# Designing a nanobody against colicin D

The starting design was a 112-residue nanobody (VHH) set against colicin D from Serratia rubidaea. The target sequence may represent a single domain of that protein.

Target sequence: MSNERNGGDQPGNELGWYAYPGDSQNAERELGKRLDKKFKHAAEFGIADTQKNHAALIKFRDAVTAHLTDRDTIKWGTYLPIKDSTVFFNTKTKNVVVLSGDNHFVSGWRLQEGTQQYKKCIEQGILG

Starting design: EVQLVESGGGLVQAGGSLRLSCVASGIISSNRRVAWYRQPPGNERDWVATIYDDGTLYADSVKGRFTVSRDNAKNTLYLQMNSLEPEDTATYYCWDKNSNIWGQGTLVTVSS

Folding the sequences together gives this model.
Amino acid sequence: MSNERNGGDQPGNELGWYAYPGDSQNAERELGKRLDKKFKHAAEFGIADTQKNHAALIKFRDAVTAHLTDRDTIKWGTYLPIKDSTVFFNTKTKNVVVLSGDNHFVSGWRLQEGTQQYKKCIEQGILG
Amino acid sequence: EVQLVESGGGLVQAGGSLRLSCVASGIISSNRRVAWYRQPPGNERDWVATIYDDGTLYADSVKGRFTVSRDNAKNTLYLQMNSLEPEDTATYYCWDKNSNIWGQGTLVTVSS
Repeated sequence: MSNERNGGDQPGNELGWYAYPGDSQNAERELGKRLDKKFKHAAEFGIADTQKNHAALIKFRDAVTAHLTDRDTIKWGTYLPIKDSTVFFNTKTKNVVVLSGDNHFVSGWRLQEGTQQYKKCIEQGILG
Repeated sequence: EVQLVESGGGLVQAGGSLRLSCVASGIISSNRRVAWYRQPPGNERDWVATIYDDGTLYADSVKGRFTVSRDNAKNTLYLQMNSLEPEDTATYYCWDKNSNIWGQGTLVTVSS
């Protein structure tokens, strides 16, 4: 399995959107921490679980992965707080997932139509 | 340094079609975020569509009728407008996000 993201990279035995060459255990642990911190957004990705536990975090990880691989998800802009980040916007759900320049999960949420955040993101590719 | 020139505007009957061009000159950045906006007479500028990398998003009012395309060899962005309605009457502008430069606009008038 390639350990670097390069356009055509395939997921390993966990998630295919982290950038730690040769260290999938460390990358999975760091992803888990980030998902844990952002679990408040899990419901927006269809996760009904109200208690944050390992099973719920797995569901959230899988939902983020499904978002990133969905045919309606496009690379659409940059997240201002994180230099060289990429916004992955789904045109059907209106969810975004943000990856850092090293392809680490930063966050994800549903953009609220009618807000300035939504308008700037859609019109100009600027999220923040 | 970047300059944008729109062309292709004119008078067209409702139901007709028109293709606008936006030609860029100067230093062309990596063809990232370029957009079409329009300003109806006496109104504020409205967003029409944005092309970014491989994706394009459209305002709901034009989705299905307008198509953005790009010819990188000519440094030109196109707006194909089909099924035109009188409400599409406006001056159309292209905008380059990287340089924050606007073109001077091209007028489209759709008669009923």

All structures and binding outcomes here were computed, and none was measured. Residues are numbered sequentially along each chain, not by an antibody scheme.

The nanobody sat across strands of the target and a neighbouring helix. In its second binding loop, CDR2, L57 lay against a hydrophobic patch of target I74, W76, F89 and I122, while Y52 covered target K75, W76 and G77. Binder T50 touched target W76 and E123 and hydrogen-bonded to the E123 backbone.

From the framework, Y37 hydrogen-bonded to target E123, and W47 rested on target I122 and E123. In CDR3, W95 met target Q124 and K97 met target I126. Each trial altered the best design so far, called the parent sequence, and was compared with it.

## 1. R33P, D53A and L57A

For R33P, D53A and L57A together, predicted binding was far lower, with no reliable placement on the target. Binder R33, in CDR1, had only grazed target T78 and G125, and D53 had no stable contact. Alanine at 57 would remove most of the side chain covering the hydrophobic patch, but proline could also have distorted CDR1, so the loss could not be assigned to one change.

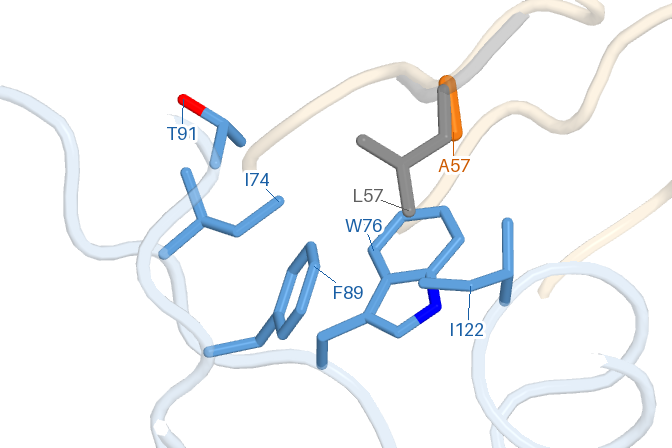
L57A laid onto the parent pose near target I74, W76, F89 and I122, with the old side chain gray, the new one orange and target residues blue. Throughout, dashed lines are the polar contacts of just the one model drawn; the description keeps to bonds found in a majority of the models.

## 2. L57F

When L57F was made, binding was expected to be far poorer, and the complex had no dependable geometry. Leucine had fitted against target I74, W76, F89 and I122. Phenylalanine is also hydrophobic but is larger and flat, which suggested that shape mattered at this patch.

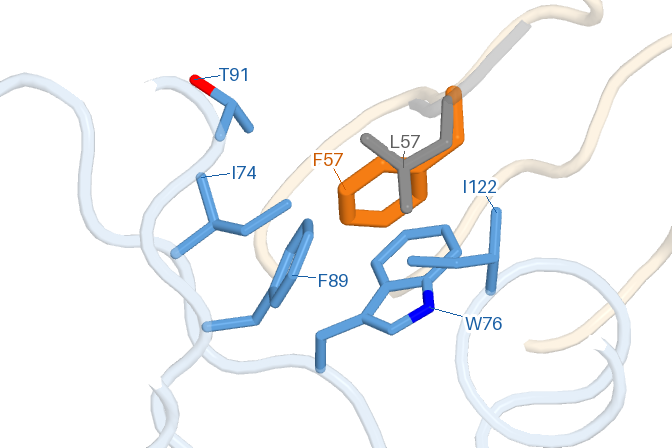
L57F laid onto the parent pose beside target I74, W76, F89 and I122.

## 3. T50N

The T50N variant was predicted to bind far more weakly than the parent sequence, and its position was uncertain. Threonine had supplied both packing against target W76 and a hydrogen bond to the target E123 backbone. Asparagine can also form hydrogen bonds, but its longer, more polar side chain may not have served both roles.

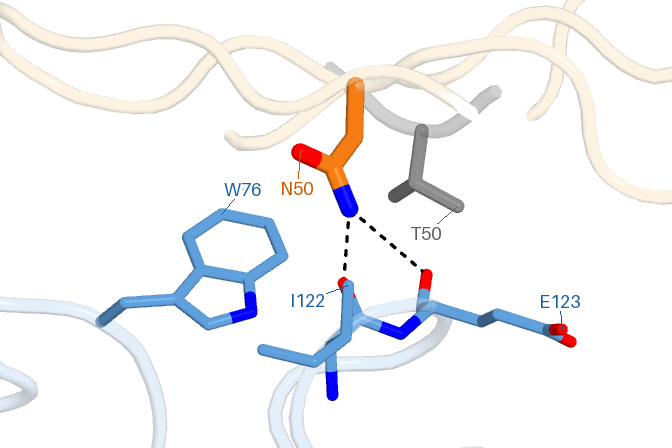
T50N with target W76, I122 and E123.

## 4. Y52F, G55R and L57P

For Y52F, G55R and L57P, computed binding was far lower, and no clear pose emerged. The changes removed the hydroxyl from binder Y52, put a long, charged side chain where glycine had skimmed target W76, and replaced the leucine on the hydrophobic patch with backbone-constraining proline. Any of these could have contributed.

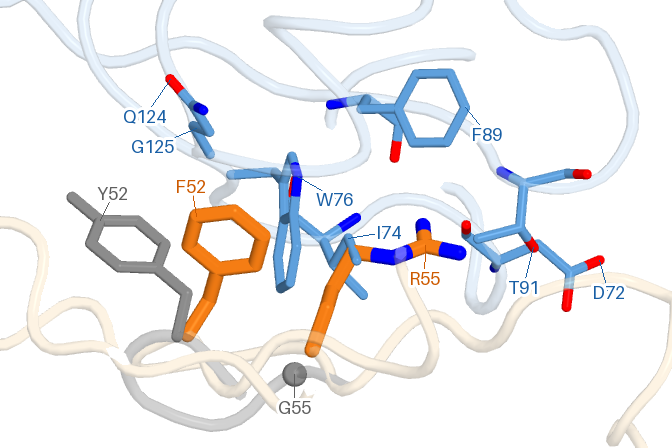
Y52F and G55R laid onto the parent pose near target I74, W76 and G125.

## 5. Y52E, D53L and T56D

With Y52E, D53L and T56D, binding was expected to be much poorer, and the nanobody could not be placed reliably. Of the original residues, only Y52 had substantial contact, along target K75 to G77. Exchanging its ring for a carboxylate was a plausible cause, though the other changes were not tested separately.

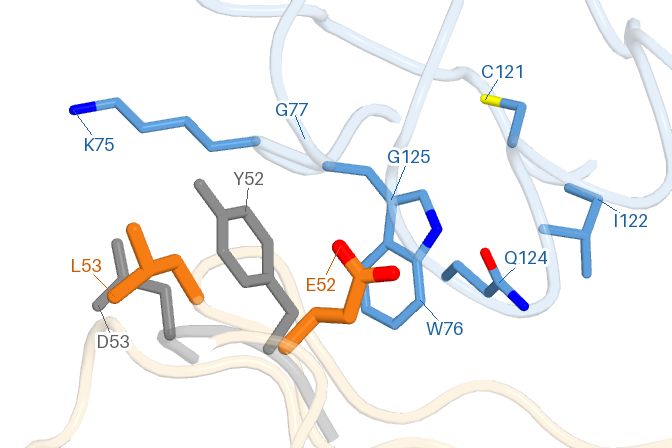
Y52E and D53L laid onto the parent pose near target K75, W76 and G77.

## 6. R33T

The R33T variant had far weaker predicted binding than the parent sequence and no well-defined pose. Arginine had only brushed target T78 and G125, so its contacts did not explain a loss this large.

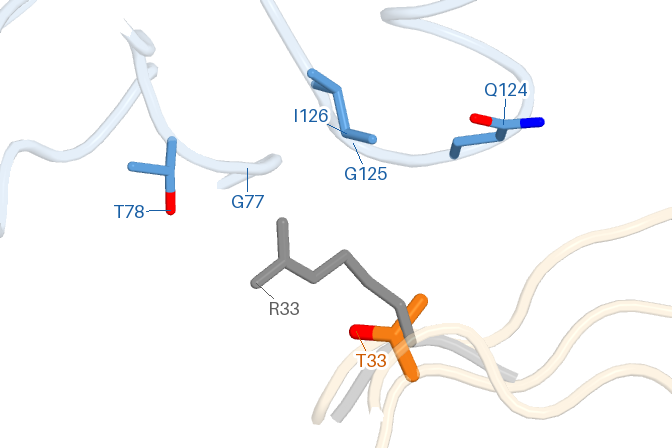
R33T laid onto the parent pose near target T78, G125 and I126.

## 7. G55I

For G55I, modelled binding was far lower, leaving the arrangement of the complex in doubt. Glycine had sat at the edge of target W76. Isoleucine branches close to the backbone, and it may have crowded that surface or strained the CDR2 turn.

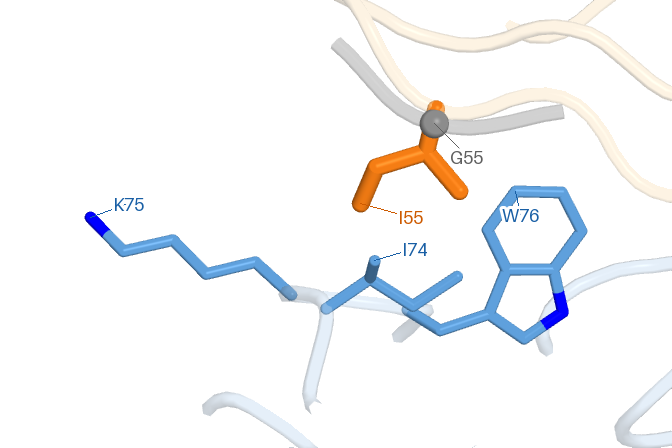
G55I laid onto the parent pose beside target I74, K75 and W76.

## 8. W95T

When W95T was made, binding was expected to be better, and the variant became the parent sequence. Tryptophan had rested on target Q124, whereas threonine made no lasting contact. The nanobody shifted, and its K97 left target I126. These lost contacts did not explain the gain, although the new position may have played a part.

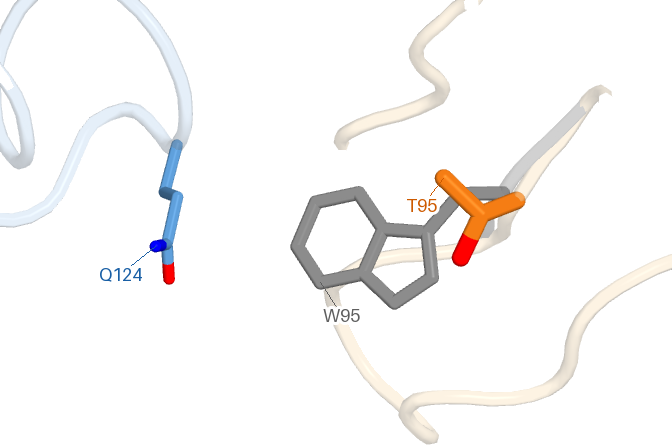
W95T beside target Q124.

## 9. G55N

The G55N variant was predicted to bind more strongly than the parent sequence, and the change was carried forward. Where glycine had hardly reached the target, asparagine lay against target I74 and W76 and hydrogen-bonded to the backbone of target K75.

An amide is a good partner for exposed backbone along a strand, and asparagine tolerates many of the turn conformations that glycine adopts. Both properties could explain why it fared differently from isoleucine.

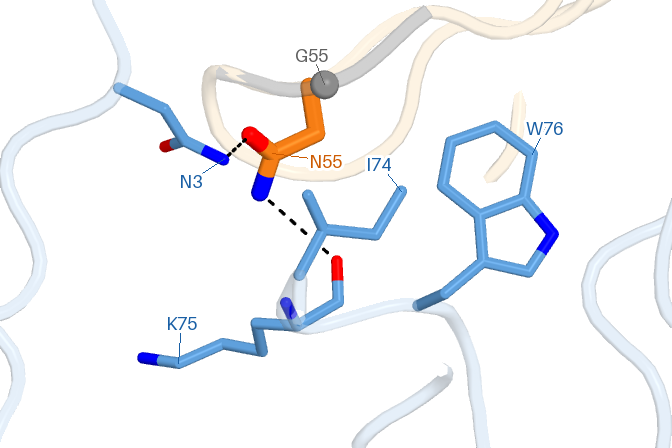
G55N with target I74, K75 and W76.

## 10. R33S, T50P and Y52F

For R33S, T50P and Y52F, predicted binding was lower. In the parent sequence, R33 now touched target G125 and I126 and hydrogen-bonded to the G125 backbone, and serine kept none of this. Proline at 50 still met target W76 but lost target E123, including the backbone bond. Phenylalanine at 52 exchanged target K75 for G125.

The pose also moved, separating binder K97 from target Q124 and bringing binder D46 near target E123, another negative charge. Lost hydrogen bonds and repulsion could both have contributed.

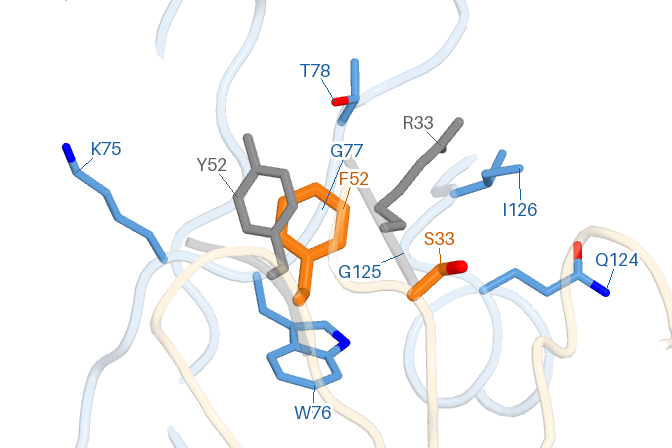
Y52F and R33S with target K75, W76, G77, G125 and I126.

## 11. T50A

With T50A alone, binding was expected to be poorer. Alanine stayed against target W76 but lost both the packing and the backbone hydrogen bond at target E123. This single change suggested that a small side chain was not enough, and that the threonine hydroxyl helped hold the target helix.

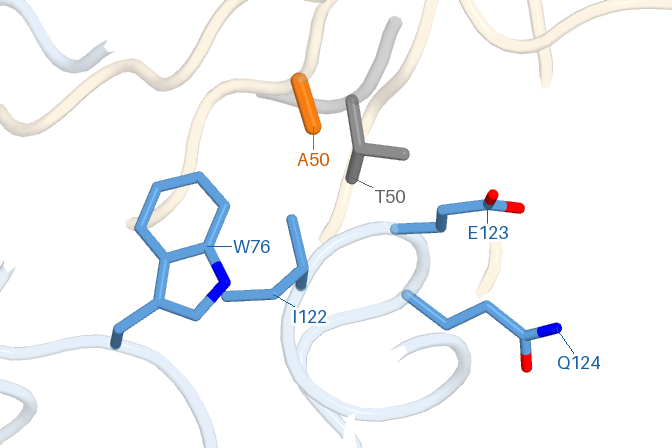
T50A with target W76, I122, E123 and Q124.

## 12. D53S

The D53S variant was predicted to bind on par with the parent sequence, which was retained. Aspartate had made only glancing contact with target K75, and serine had no persistent partner. The negative charge apparently added little, despite the nearby lysine.

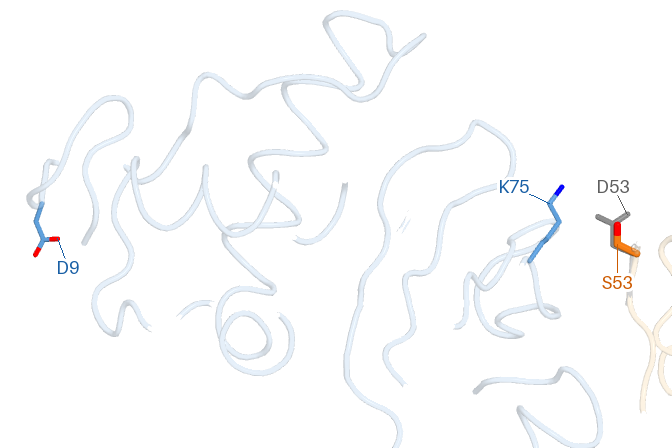
D53S near target D9 and K75.

## 13. T50K

For T50K, computed binding was far lower, with no trustworthy pose. Lysine might seem a natural partner for target E123, but threonine had bonded to that residue's backbone while lying against target W76. A long, charged side chain probably did not fit the same space.

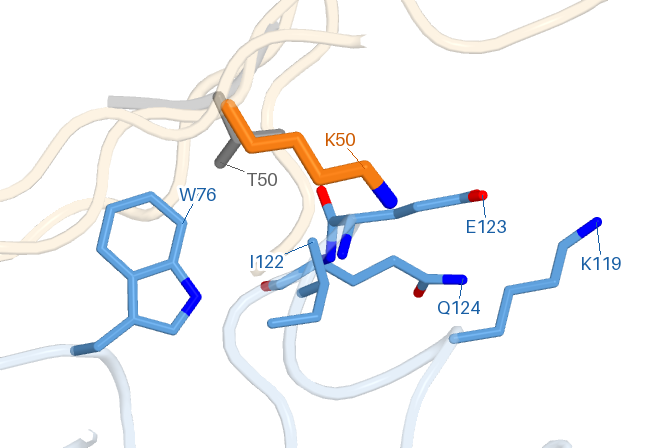
T50K laid onto the parent pose near target W76, I122 and E123.

## 14. L57I

When L57I was made, binding was expected to be comparable, and leucine was kept. Isoleucine reached the same target residues, I74, W76, F89 and I122. The patch appeared to accept different branching as long as the side chain stayed aliphatic and the same size.

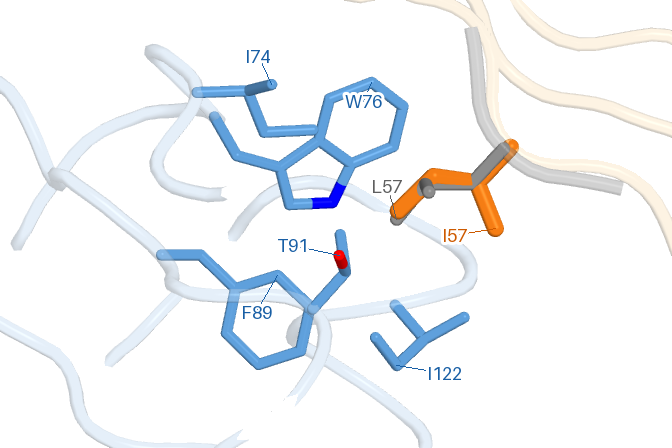
L57I with target I74, W76, F89 and I122.

## 15. I28T, T95W and K97R

The variant carrying I28T, T95W and K97R had stronger predicted binding and became the parent sequence. Binder residue 28 had no stable target contact before or after. T95W reversed the change from trial 8 and restored the tryptophan's contact with target Q124. At 97, lysine had simply leaned on Q124, whereas arginine hydrogen-bonded to target T78 and to the backbones of target Q124 and G125.

Elsewhere, binder Y37 gained packing against target E123 and a hydrogen bond to target Q124. Binder Y52 traded target K75 for G125, and R33 stopped packing against target G125 and I126. Arginine's guanidinium group can donate hydrogen bonds in several directions, making it a plausible source of the gain, but no variant isolated it.

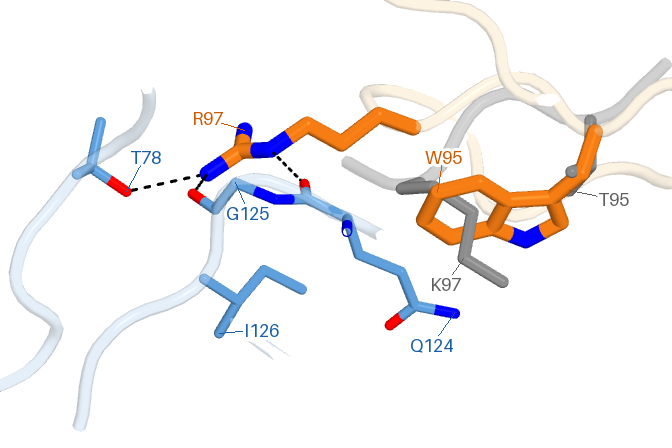
K97R and T95W with target T78, Q124, G125 and I126.

## 16. V34L, Y52V and L57K

For V34L, Y52V and L57K, modelled binding was far lower, and the placement was unreliable. Binder V34 had no regular contact with the target. Valine at 52 removed the ring covering target W76, G77 and G125, while lysine at 57 brought charge to the hydrophobic patch. Either could have been costly.

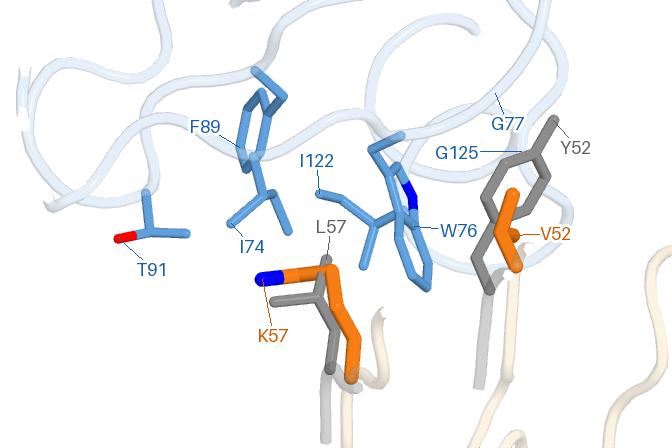
L57K and Y52V with target I74, W76, G77, F89, I122 and G125.

## 17. Y52H

With Y52H, binding was expected to be poorer. Histidine remained against target W76 and hydrogen-bonded to the target G77 backbone, but gave up tyrosine's packing against target G77 and G125.

As the pose shifted, binder R33 gained a bond to the target G125 backbone and R97 reached target I126. However, R97 lost its bond to target T78, and binder Y37 lost its packing against target E123 and its bond to target Q124. The new contacts apparently did not make up for those that the larger ring had supported.

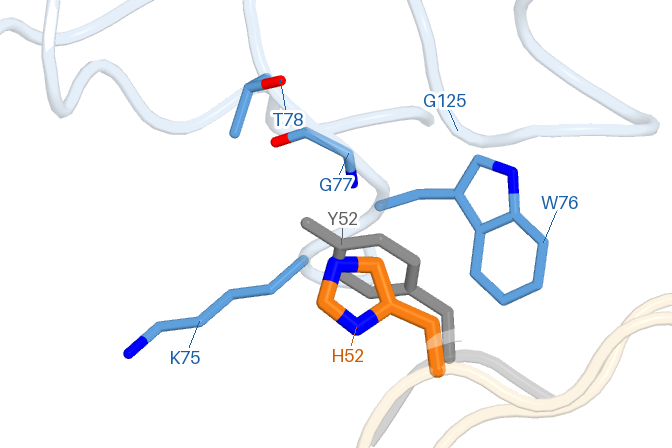
Y52H with target W76, G77, T78 and G125.

## 18. N55D, L57W and W95A

The variant with N55D, L57W and W95A was predicted to bind far more weakly than the parent sequence, and no convincing complex resulted. Aspartate lacks the amide donor that may have bonded to the target K75 backbone, tryptophan was probably too bulky for the hydrophobic patch, and alanine removed the ring beside target Q124. Their effects could not be separated.

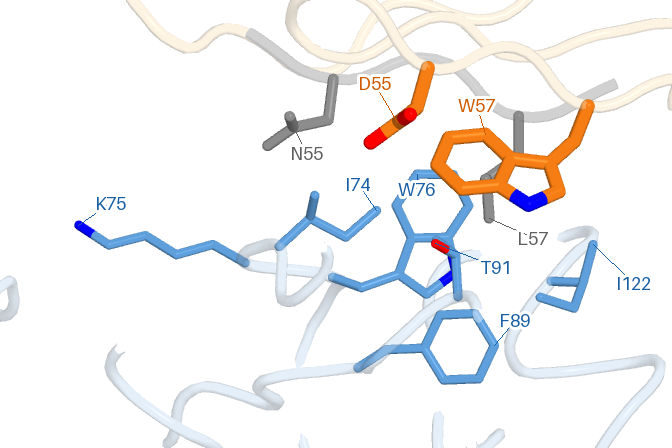
L57W and N55D with target I74, K75, W76, F89 and I122.

## 19. L57F

For L57F, now made in the updated parent sequence, predicted binding was again far lower. This time phenylalanine was modelled against the same target residues as leucine: I74, W76, F89 and I122.

The differences lay elsewhere. Binder Y37 lost its hydrogen bond and packing with target E123, and Y52 lost target G125. Binder R33 gained contact with target G77 and a bond to target T78, and R97 reached target I126. The larger ring may have been accommodated only at the expense of the fit along the helix.

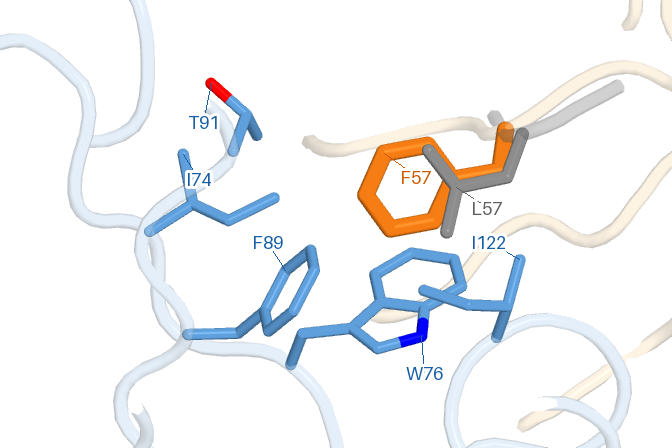
L57F with target I74, W76, F89 and I122.

## The final design and what the target favored

The best design came from trial 15 and differed from the start by I28T, G55N and K97R. Its predicted binding was far better than that of the starting design, and its interface was modelled with confidence.

Final design: EVQLVESGGGLVQAGGSLRLSCVASGITSSNRRVAWYRQPPGNERDWVATIYDDNTLYADSVKGRFTVSRDNAKNTLYLQMNSLEPEDTATYYCWDRNSNIWGQGTLVTVSS

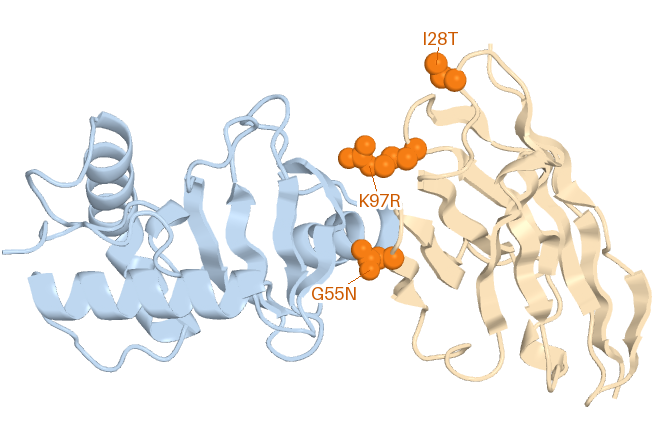
The whole final complex, with the target pale blue, the binder pale orange and the side chains that differ from the start as orange spheres.

The predictions favored a CDR2 closely fitted around target W76. That meant leucine or isoleucine at binder position 57 for the hydrophobic patch, a broad tyrosine ring at 52, and compact polar residues able to reach target backbone: threonine at 50 for E123 and asparagine at 55 for K75.

Along the target helix, the favored design kept framework Y37 and W47 against E123 and its neighbours. Arginine at binder position 97 bridged target T78, Q124 and G125, although its benefit was seen only alongside other changes. Binder R33 was worth keeping despite its modest starting contacts, position 53 tolerated serine, and position 95 showed no consistent need for tryptophan.

The predictions disfavored an aromatic ring at binder position 57, isoleucine at 55, histidine at 52 and every replacement tried for T50. Charge at 52 or 57 also appeared unfavorable, though it was tested only in combinations. Overall, they favored medium-sized aliphatic packing on the hydrophobic patch, surrounded by hydrogen bonds to target backbone that left the rest of the interface in place.